Fitting a helical minibinder to a small secreted fungal protein

A protein surface that mixes nonpolar, polar and charged groups poses a chemical problem: a binder must cover the greasy parts without stranding the polar ones away from water and without a partner. Our target, a small secreted protein from Sordariomycetes, presents such a surface to an 84-residue minibinder.

Target sequence: MRLSIVNFLGLLGVSSHVAAYTPLNITALSTRNGYSVIECWQIDSIPVEARAALNYAFGGDLTRAEWSIIQPRTTVGEAWAPAVQLTVIVNGLIRITSPAPKNASQAMPLPGSEDAAQPPETTLAYIQPGTVSSSLVIAADMKNMSVHAGHFTEFPGDEPTVLVQIPWAGNAAPEHTVLGEGPCHRGSWTF

Starting binder sequence: MLTVPEFSQEKTDKFDKLLARLEGEDLNDEVEQLIGATKFQLQKHKSGPGDAKESRKEIRKVIKQLEKAIDKVLAENKAAKAAA

Structure prediction before any mutation:
């Protein structure tokens, strides 16, 4: 099954191909109005069929891979993406909350800042290996863009959570369309 | 009173039965989130040593919420088919 491509009609003709493929949707930590947020990104990638696989190429140059082993039963306070990076969950279960919850006593203010936007609604994402849509997270909520709030992360498992984290060169996120606030939902795959 | 492993297995079996009801069904955002929340709470309880009493309360709560959300989406799906 292939992704349907809708070309310009009326220029030189209409090109129509086989049935549409399932889009590649990846849960992302992004920034909105200075706050870390969870969004669902539809990645601008048309898959290439190769024998028994659909191959989605996305994003530009990668830099290096980091193998991360997180201690069991770990909660990480407010944090930001250190770079725009692809995160692959190899083992474990992650709950991400974004924007991170604030204590009532933490007054926001950056002195002299009157341009703080209203905080977006906090949402949650549950990330784990074993599904197409839940094994990946793109972390793009860097601190210099997410000045008002970062994200909050929990690793509840009894065994270490294991990640591969791979920054994109220049902090250039893959081309995408934002489908909405909150994580991507589980999808069905049809071959 | 069930041990942690016995409680965990009982609730995992209930969760699996709830998921089986959704085979072939359209889901909504609420159901998807409650599936994630249930997985999280089950893993957290299995991992101990946190307060088992409170952890069990949370698991019962989220499974009840999930069951209600599943009943709702299945009823909506059935009504949509009947209207077509």
């Amino acid at each position: 099954m292939r992704l349907s491509i809708v070309n310009f009609l009326g220029l030189l003709g209409v090109s129509s191909h086989v049935a549409a493929y399932t889009p590649l949707n990846i849960t992302a930590l992004s920034t909105r109005n200075g706050y870390s947020v969870i969004e669902c990104w539809q990645i601008d990638s048309i898959p290439v069929e190769a024998r028994a696989a659909l191959n989605y190429a996305f994003g530009g140059d990668l830099t290096r891979a980091e193998w991360s082993i997180i201690q069991p039963r770990t909660t990480v306070g407010e944090a930001w993406a250190p770079a725009v990076q692809l995160t692959v969950i190899v083992n474990g279960l992650i709950r991400i909350t974004s924007p991170a919850p604030k204590n009532a006593s933490q007054a926001m203010p950056l002195p002299g800042s009157e341009d703080a936007a209203q905080p977006p609604e906090t949402t949650l994402a549950y990330i784990q290996p074993g599904t197409v849509s839940s094994s990946l997270v793109i972390a793009a909520d860097m601190k210099n863009m997410s000045v008002h709030a970062g994200h909050f992360t929990e690793f509840p498992g009894d065994e270490p959570t294991v990640l591969v984290q791979i920054p994109w060169a220049g902090n250039a996120a893959p081309e995408h369309t934002v489908l909405g606030e909150g994580p991507c939902h589980r999808g069905s795959w049809t071959f | 009173m069930l041990t942690v492993p016995e409680f965990s297995q009982e609730k995992t079996d209930k969760f699996d039965k709830l998921l089986a009801r959704l085979e072939g069904e359209d889901l909504n955002d609420e159901v998807e989130q409650l599936i994630g929340a249930t997985k999280f709470q089950l893993q957290k309880h299995k991992s101990g040593p946190g307060d088992a009493k409170e952890s069990r309360k949370e698991i019962r709560k989220v499974i009840k919420q999930l069951e209600k959300a599943i009943d709702k989406v299945l009823a909506e799906n059935k009504a949509a088919k009947a209207a077509a």

All structures and binding changes here are computational predictions, not experimental observations. Each variant makes its substitutions in the binder, starting from the best design so far, and is compared with that design.

1. With Q to T at position 43, predicted affinity for the target rises sharply. The starting design has no reliable binding mode, whereas this variant docks with T43, on helix 2, against target L93 and P156. Threonine's short, branched side chain probably suits these nonpolar neighbours better than a long amide does. T43 is carried forward.

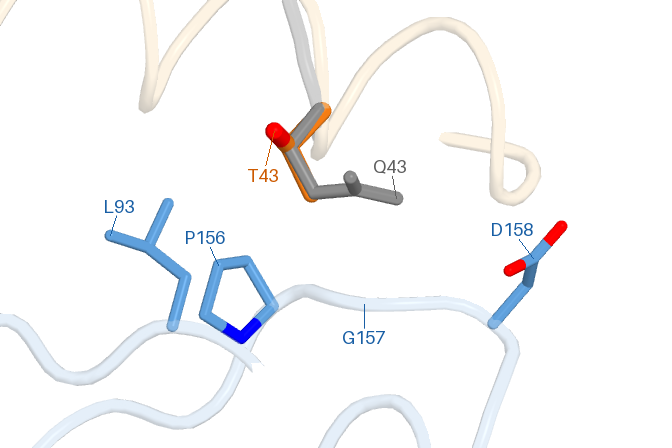
Q to T at position 43 near target L93 and P156, with the old side chain gray, the new one orange and target residues blue. These views use one predicted model apiece and draw its polar contacts as dashes; some don't hold up in repeat predictions, and the text doesn't count them.

2. The predicted effect of I to V at position 35, F to M at position 40 and T to N at position 43 is strongly negative. Beforehand, binder I35 grazes target R186, and binder F40 nestles among target L93, R95, Y126, E154 and P156. Afterwards, no convincing complex forms. Lost packing at 40 or 43 is plausible, but we cannot separate the substitutions.

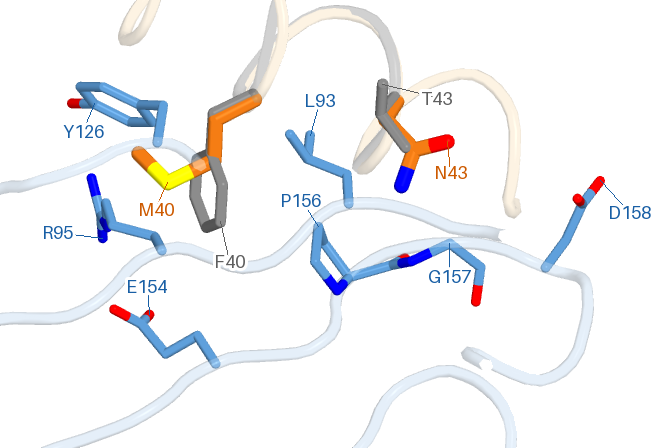
F to M at position 40 and T to N at position 43, overlaid on the earlier pose near target L93, Y126 and P156.

3. The binder bearing I to T at position 35 is predicted to stick far worse than the best design so far, and it has no dependable placement. The faint contact of I35 with target R186 hardly explains this. Isoleucine may instead support the binder's own fold in a way that polar threonine cannot.

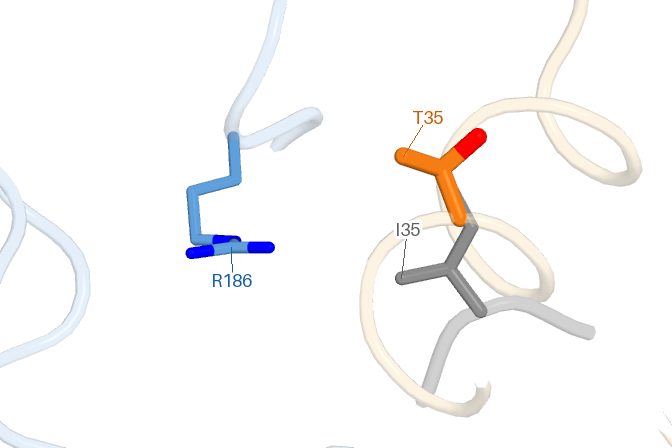
I to T at position 35, beside target R186.

4. Q to M at position 33 is expected to leave the binder holding much less tightly. Glutamine hydrogen-bonds to the backbone of target L124, in a strand. Methionine has similar reach but no amide, and the docking becomes uncertain, which suggests that this bond helps position helix 2.

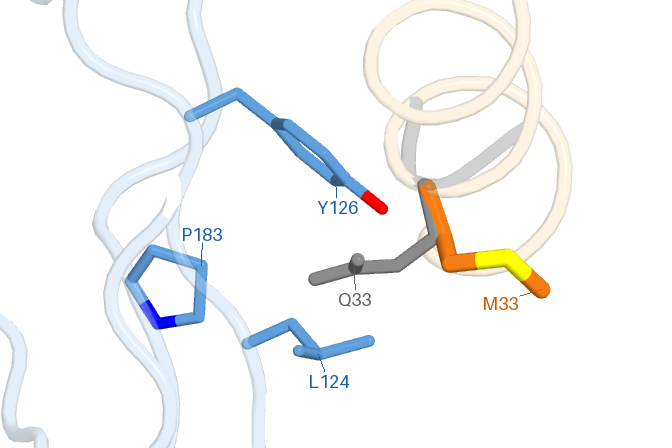
Q to M at position 33, overlaid on the earlier pose near target L124, Y126 and P183.

5. If we introduce E to T at position 32, we see looser predicted binding. Glutamate lies against target H185 and hydrogen-bonds to the backbone of target R186. With threonine the binder shifts, and the backbone at position 32 bonds to target Q128. The shorter side chain probably cannot reach the original partners.

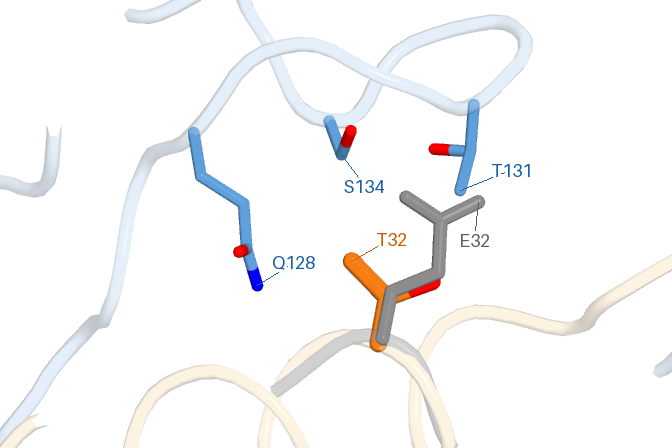
E to T at position 32, with the old binder overlaid on the new pose near target Q128, T131 and S134.

6. With L to M at position 19, L to Y at position 22 and F to I at position 40, computed affinity falls steeply, and no clear binding mode remains. The leucines, on helix 1, make no lasting target contact, so replacing them could disturb the fold. Losing the broad ring of F40 is another possible cause.

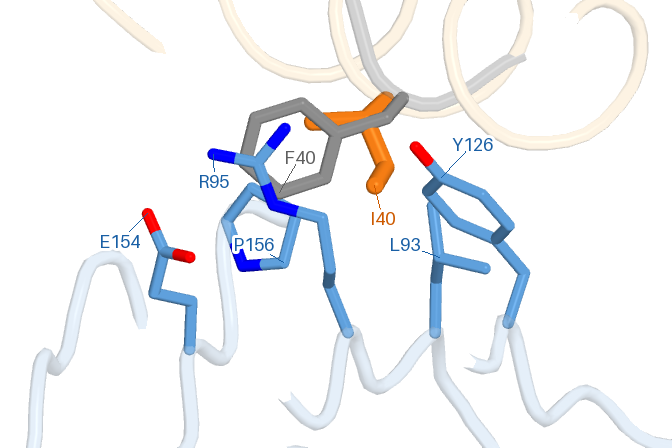
F to I at position 40, overlaid on the earlier pose near target L93, R95, Y126, E154 and P156.

7. The modelled effect of L to W at position 22, E to Y at position 32 and F to R at position 40 is severely negative. The binder no longer docks reliably. Arginine would bring positive charge near target R95, and tyrosine might lose the bond to target R186, but neither effect is isolated.

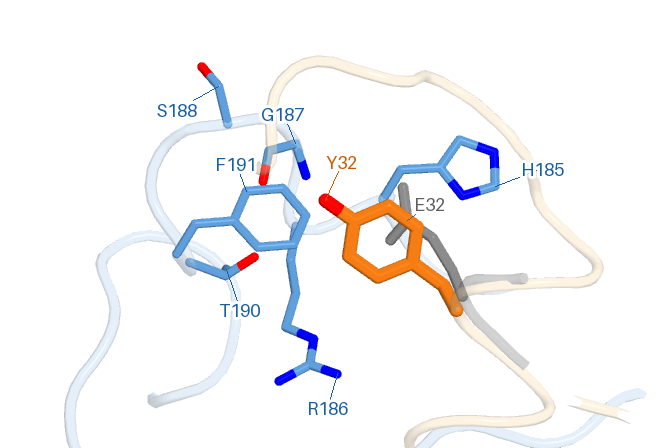
E to Y at position 32, overlaid on the earlier pose near target H185, R186 and G187.

8. The binder bearing S to D at position 47 is expected to stick far worse than the best design so far. Serine, late in helix 2, touches target R73 and D158, bonds to the backbone of target P156, and uses its own backbone to bond to R73. Aspartate leaves the placement unresolved, perhaps because D158 repels it.

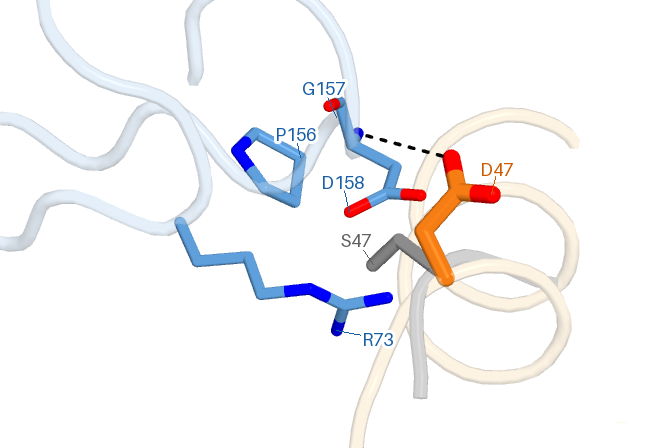
S to D at position 47, beside target R73, P156, G157 and D158.

9. Together, D to T at position 29, E to H at position 32 and G to L at position 36 are predicted to loosen binding. Binder L36 rests on target Y126 and Q128, and binder S47 gains a hydrogen bond to target D158. Binder K44 forms a salt bridge with target E154 but approaches the like-charged R95. Meanwhile, binder positions 29, 32 and 33 lose their hydrogen bonds to target H185, R186 and L124. The gains apparently do not repay these losses.

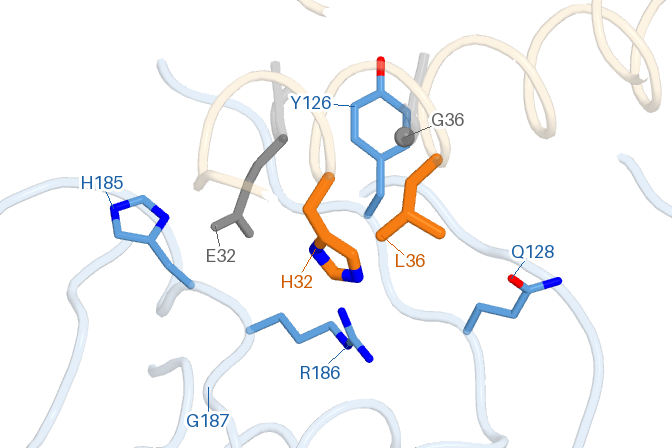
E to H at position 32 and G to L at position 36, near target Y126, Q128, H185 and R186.

10. If we introduce F to H at position 40, modelled binding becomes far looser, with no trustworthy complex. This variant isolates position 40. Histidine is still aromatic, but its smaller, more polar ring is probably a poor match for target L93, Y126 and P156.

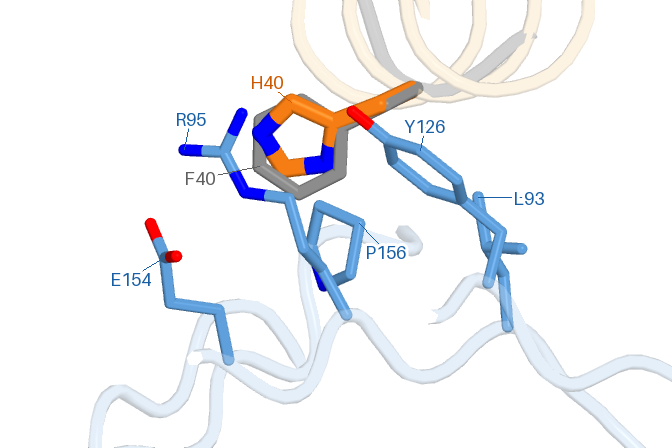
F to H at position 40, overlaid on the earlier pose near target L93, Y126 and P156.

11. With S to W at position 47, predicted affinity drops greatly. Tryptophan lies against target R73 and P156 and keeps the hydrogen bond to the P156 backbone, but the bond to R73 and the contact with target D158 disappear. Taken with the aspartate result, this suggests that the site prefers a small, neutral, polar residue.

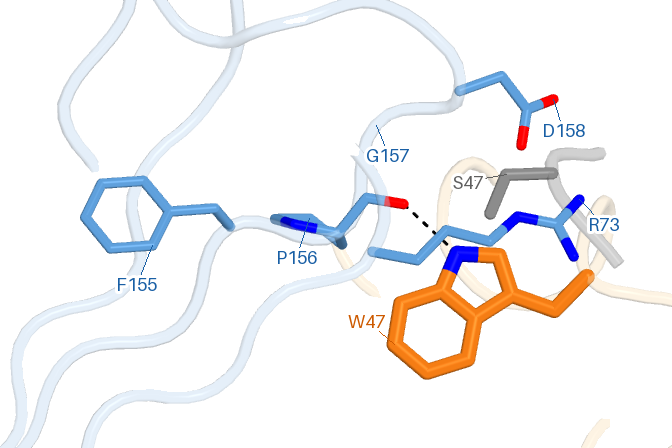
S to W at position 47, beside target R73, P156 and D158.

12. The computed effect of L to M at position 27, D to S at position 29 and Q to F at position 33 is strongly negative, and the binder finds no settled placement. Binder L27, in a loop, has no persistent target contact, while D29 hydrogen-bonds to target H185. Phenylalanine's side chain cannot bond to target L124, echoing variant 4, though the other substitutions may contribute.

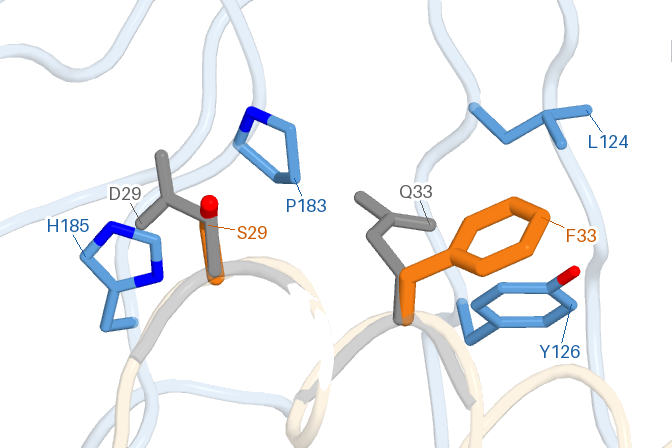
Q to F at position 33 and D to S at position 29, overlaid on the earlier pose near target L124 and H185.

13. The binder bearing P to N at position 49 is predicted to stick better than the best design so far. This loop proline has no regular target partner, whereas asparagine leans on target R73. Binder S47 gives up its packing against R73, and binder K44 now meets target P156. Removing proline's rigid ring may let the loop adapt. N49 is carried forward with T43.

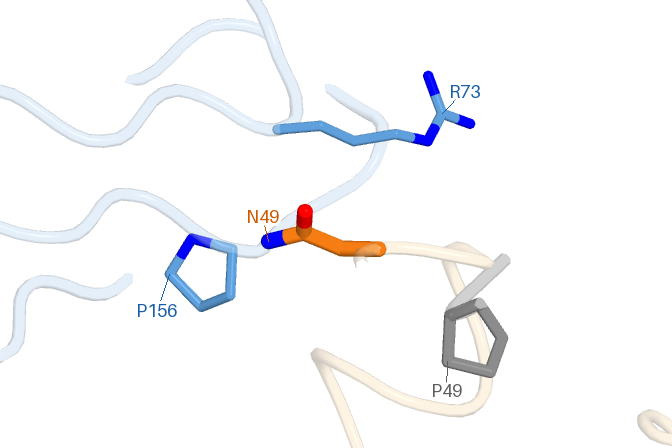
P to N at position 49, beside target R73 and P156.

14. K to A at position 39 is expected to leave the binder holding far less tightly. Both residues only skim target L93 and Q128, so their direct contacts do not explain the loss. Elsewhere, binder A37 leaves target Y126, binder K44 leaves target P156, and binder S47 again rests against target R73, hinting that helix 2 sits differently.

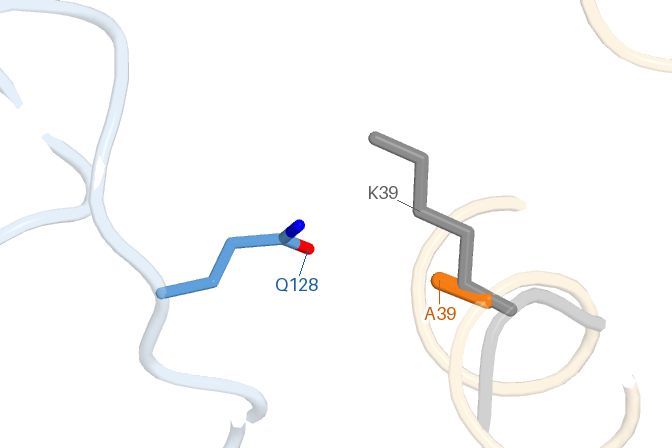
K to A at position 39, beside target Q128.

15. If we introduce D to T at position 29, G to K at position 36 and F to L at position 40, we see much looser predicted binding and no credible docking. Binder G36 only brushes target Y126, and lysine would add bulk and charge there. Losing the F40 ring or the bond from D29 to target H185 could matter as much.

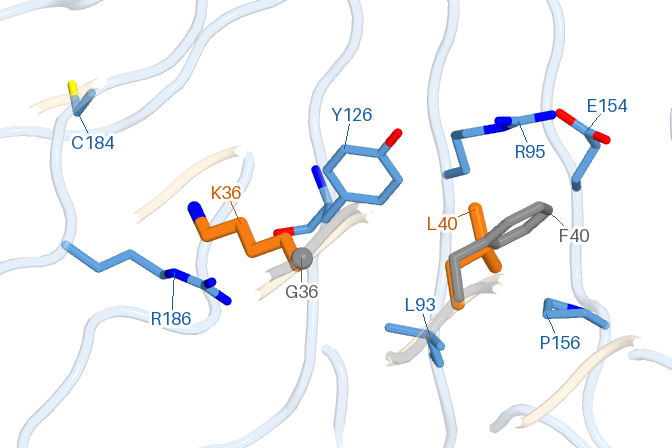
F to L at position 40 and G to K at position 36, overlaid on the earlier pose near target L93, Y126 and R186.

16. With D to N at position 16, A to E at position 37 and S to V at position 55, predicted affinity increases. Alanine simply touches target Y126; glutamate keeps that contact, hydrogen-bonds to the tyrosine and forms a salt bridge with target R95. Binder K39 gains a hydrogen bond to target Q128, and N49 takes over the bond to the target's P156 backbone as S47 switches to that of D158. Binder T43 loses contact with target L93, and K44 with target P156. Positions 16 and 55, on helices 1 and 3, make no sustained target contact, so E37 is the likeliest contributor, although it is not tested alone. All three are carried forward.

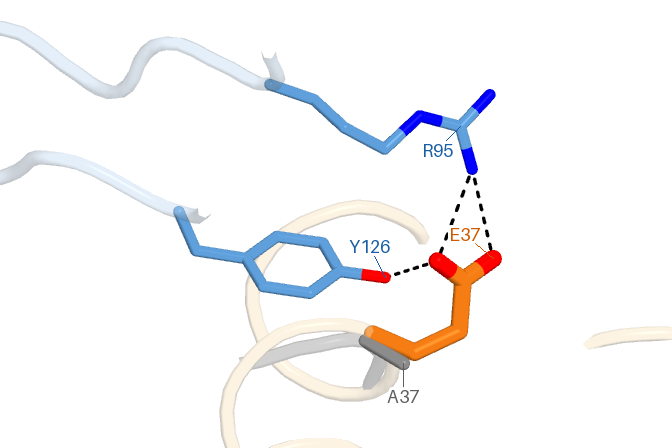
A to E at position 37, beside target R95 and Y126.

17. The predicted effect of T to W at position 43 is strongly negative. Threonine fits against target P156, whereas tryptophan yields no well-defined complex. The indole is probably too large, which agrees with the poor showing of the longer glutamine here.

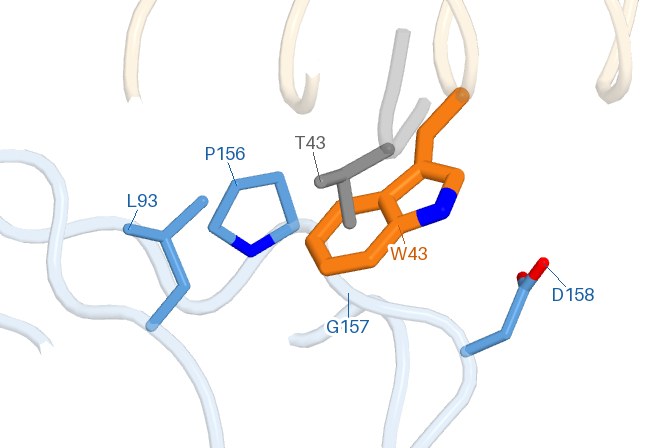
T to W at position 43, beside target L93, P156, G157 and D158.

The best design overall is variant 16, which carries N16, E37, T43, N49 and V55 and is predicted to bind far better than the start.

Final binder sequence: MLTVPEFSQEKTDKFNKLLARLEGEDLNDEVEQLIGETKFQLTKHKSGNGDAKEVRKEIRKVIKQLEKAIDKVLAENKAAKAAA

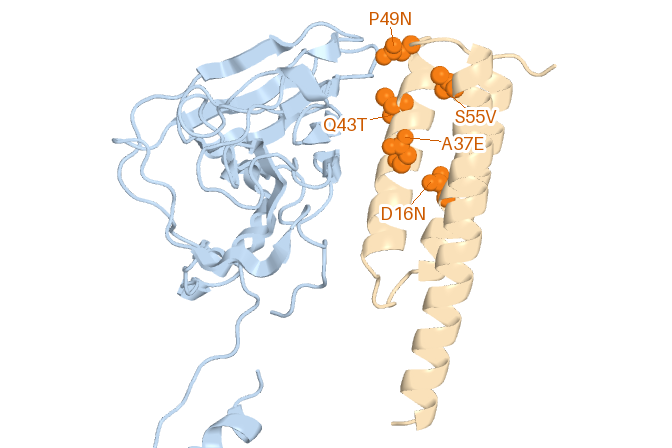
The final complex, with the target pale blue, the binder pale orange and side chains that differ from the start as orange spheres.

For this target, the predictions favor a helix with a nonpolar centre and polar contacts on either side. At the centre, they favor phenylalanine at binder position 40, against target L93, Y126 and P156, with compact threonine at 43. Toward one end, binder D29 and E32 hold the target loop at H185 and R186, while the amide of Q33 bonds to the backbone of target L124. Glutamate at 37 complements target R95 and Y126. At the other end, small serine at 47 and asparagine at 49 meet target R73 and the loop from P156 to D158. Binder I35 and K39 are worth keeping, even where their contacts look slight.

The predictions disfavor bulk at 43 or 47, negative charge at 47, a polar ring at 40, and giving up the hydrogen bonds at 32 and 33. Larger residues at 36 also fare poorly, though that evidence comes only from combined substitutions.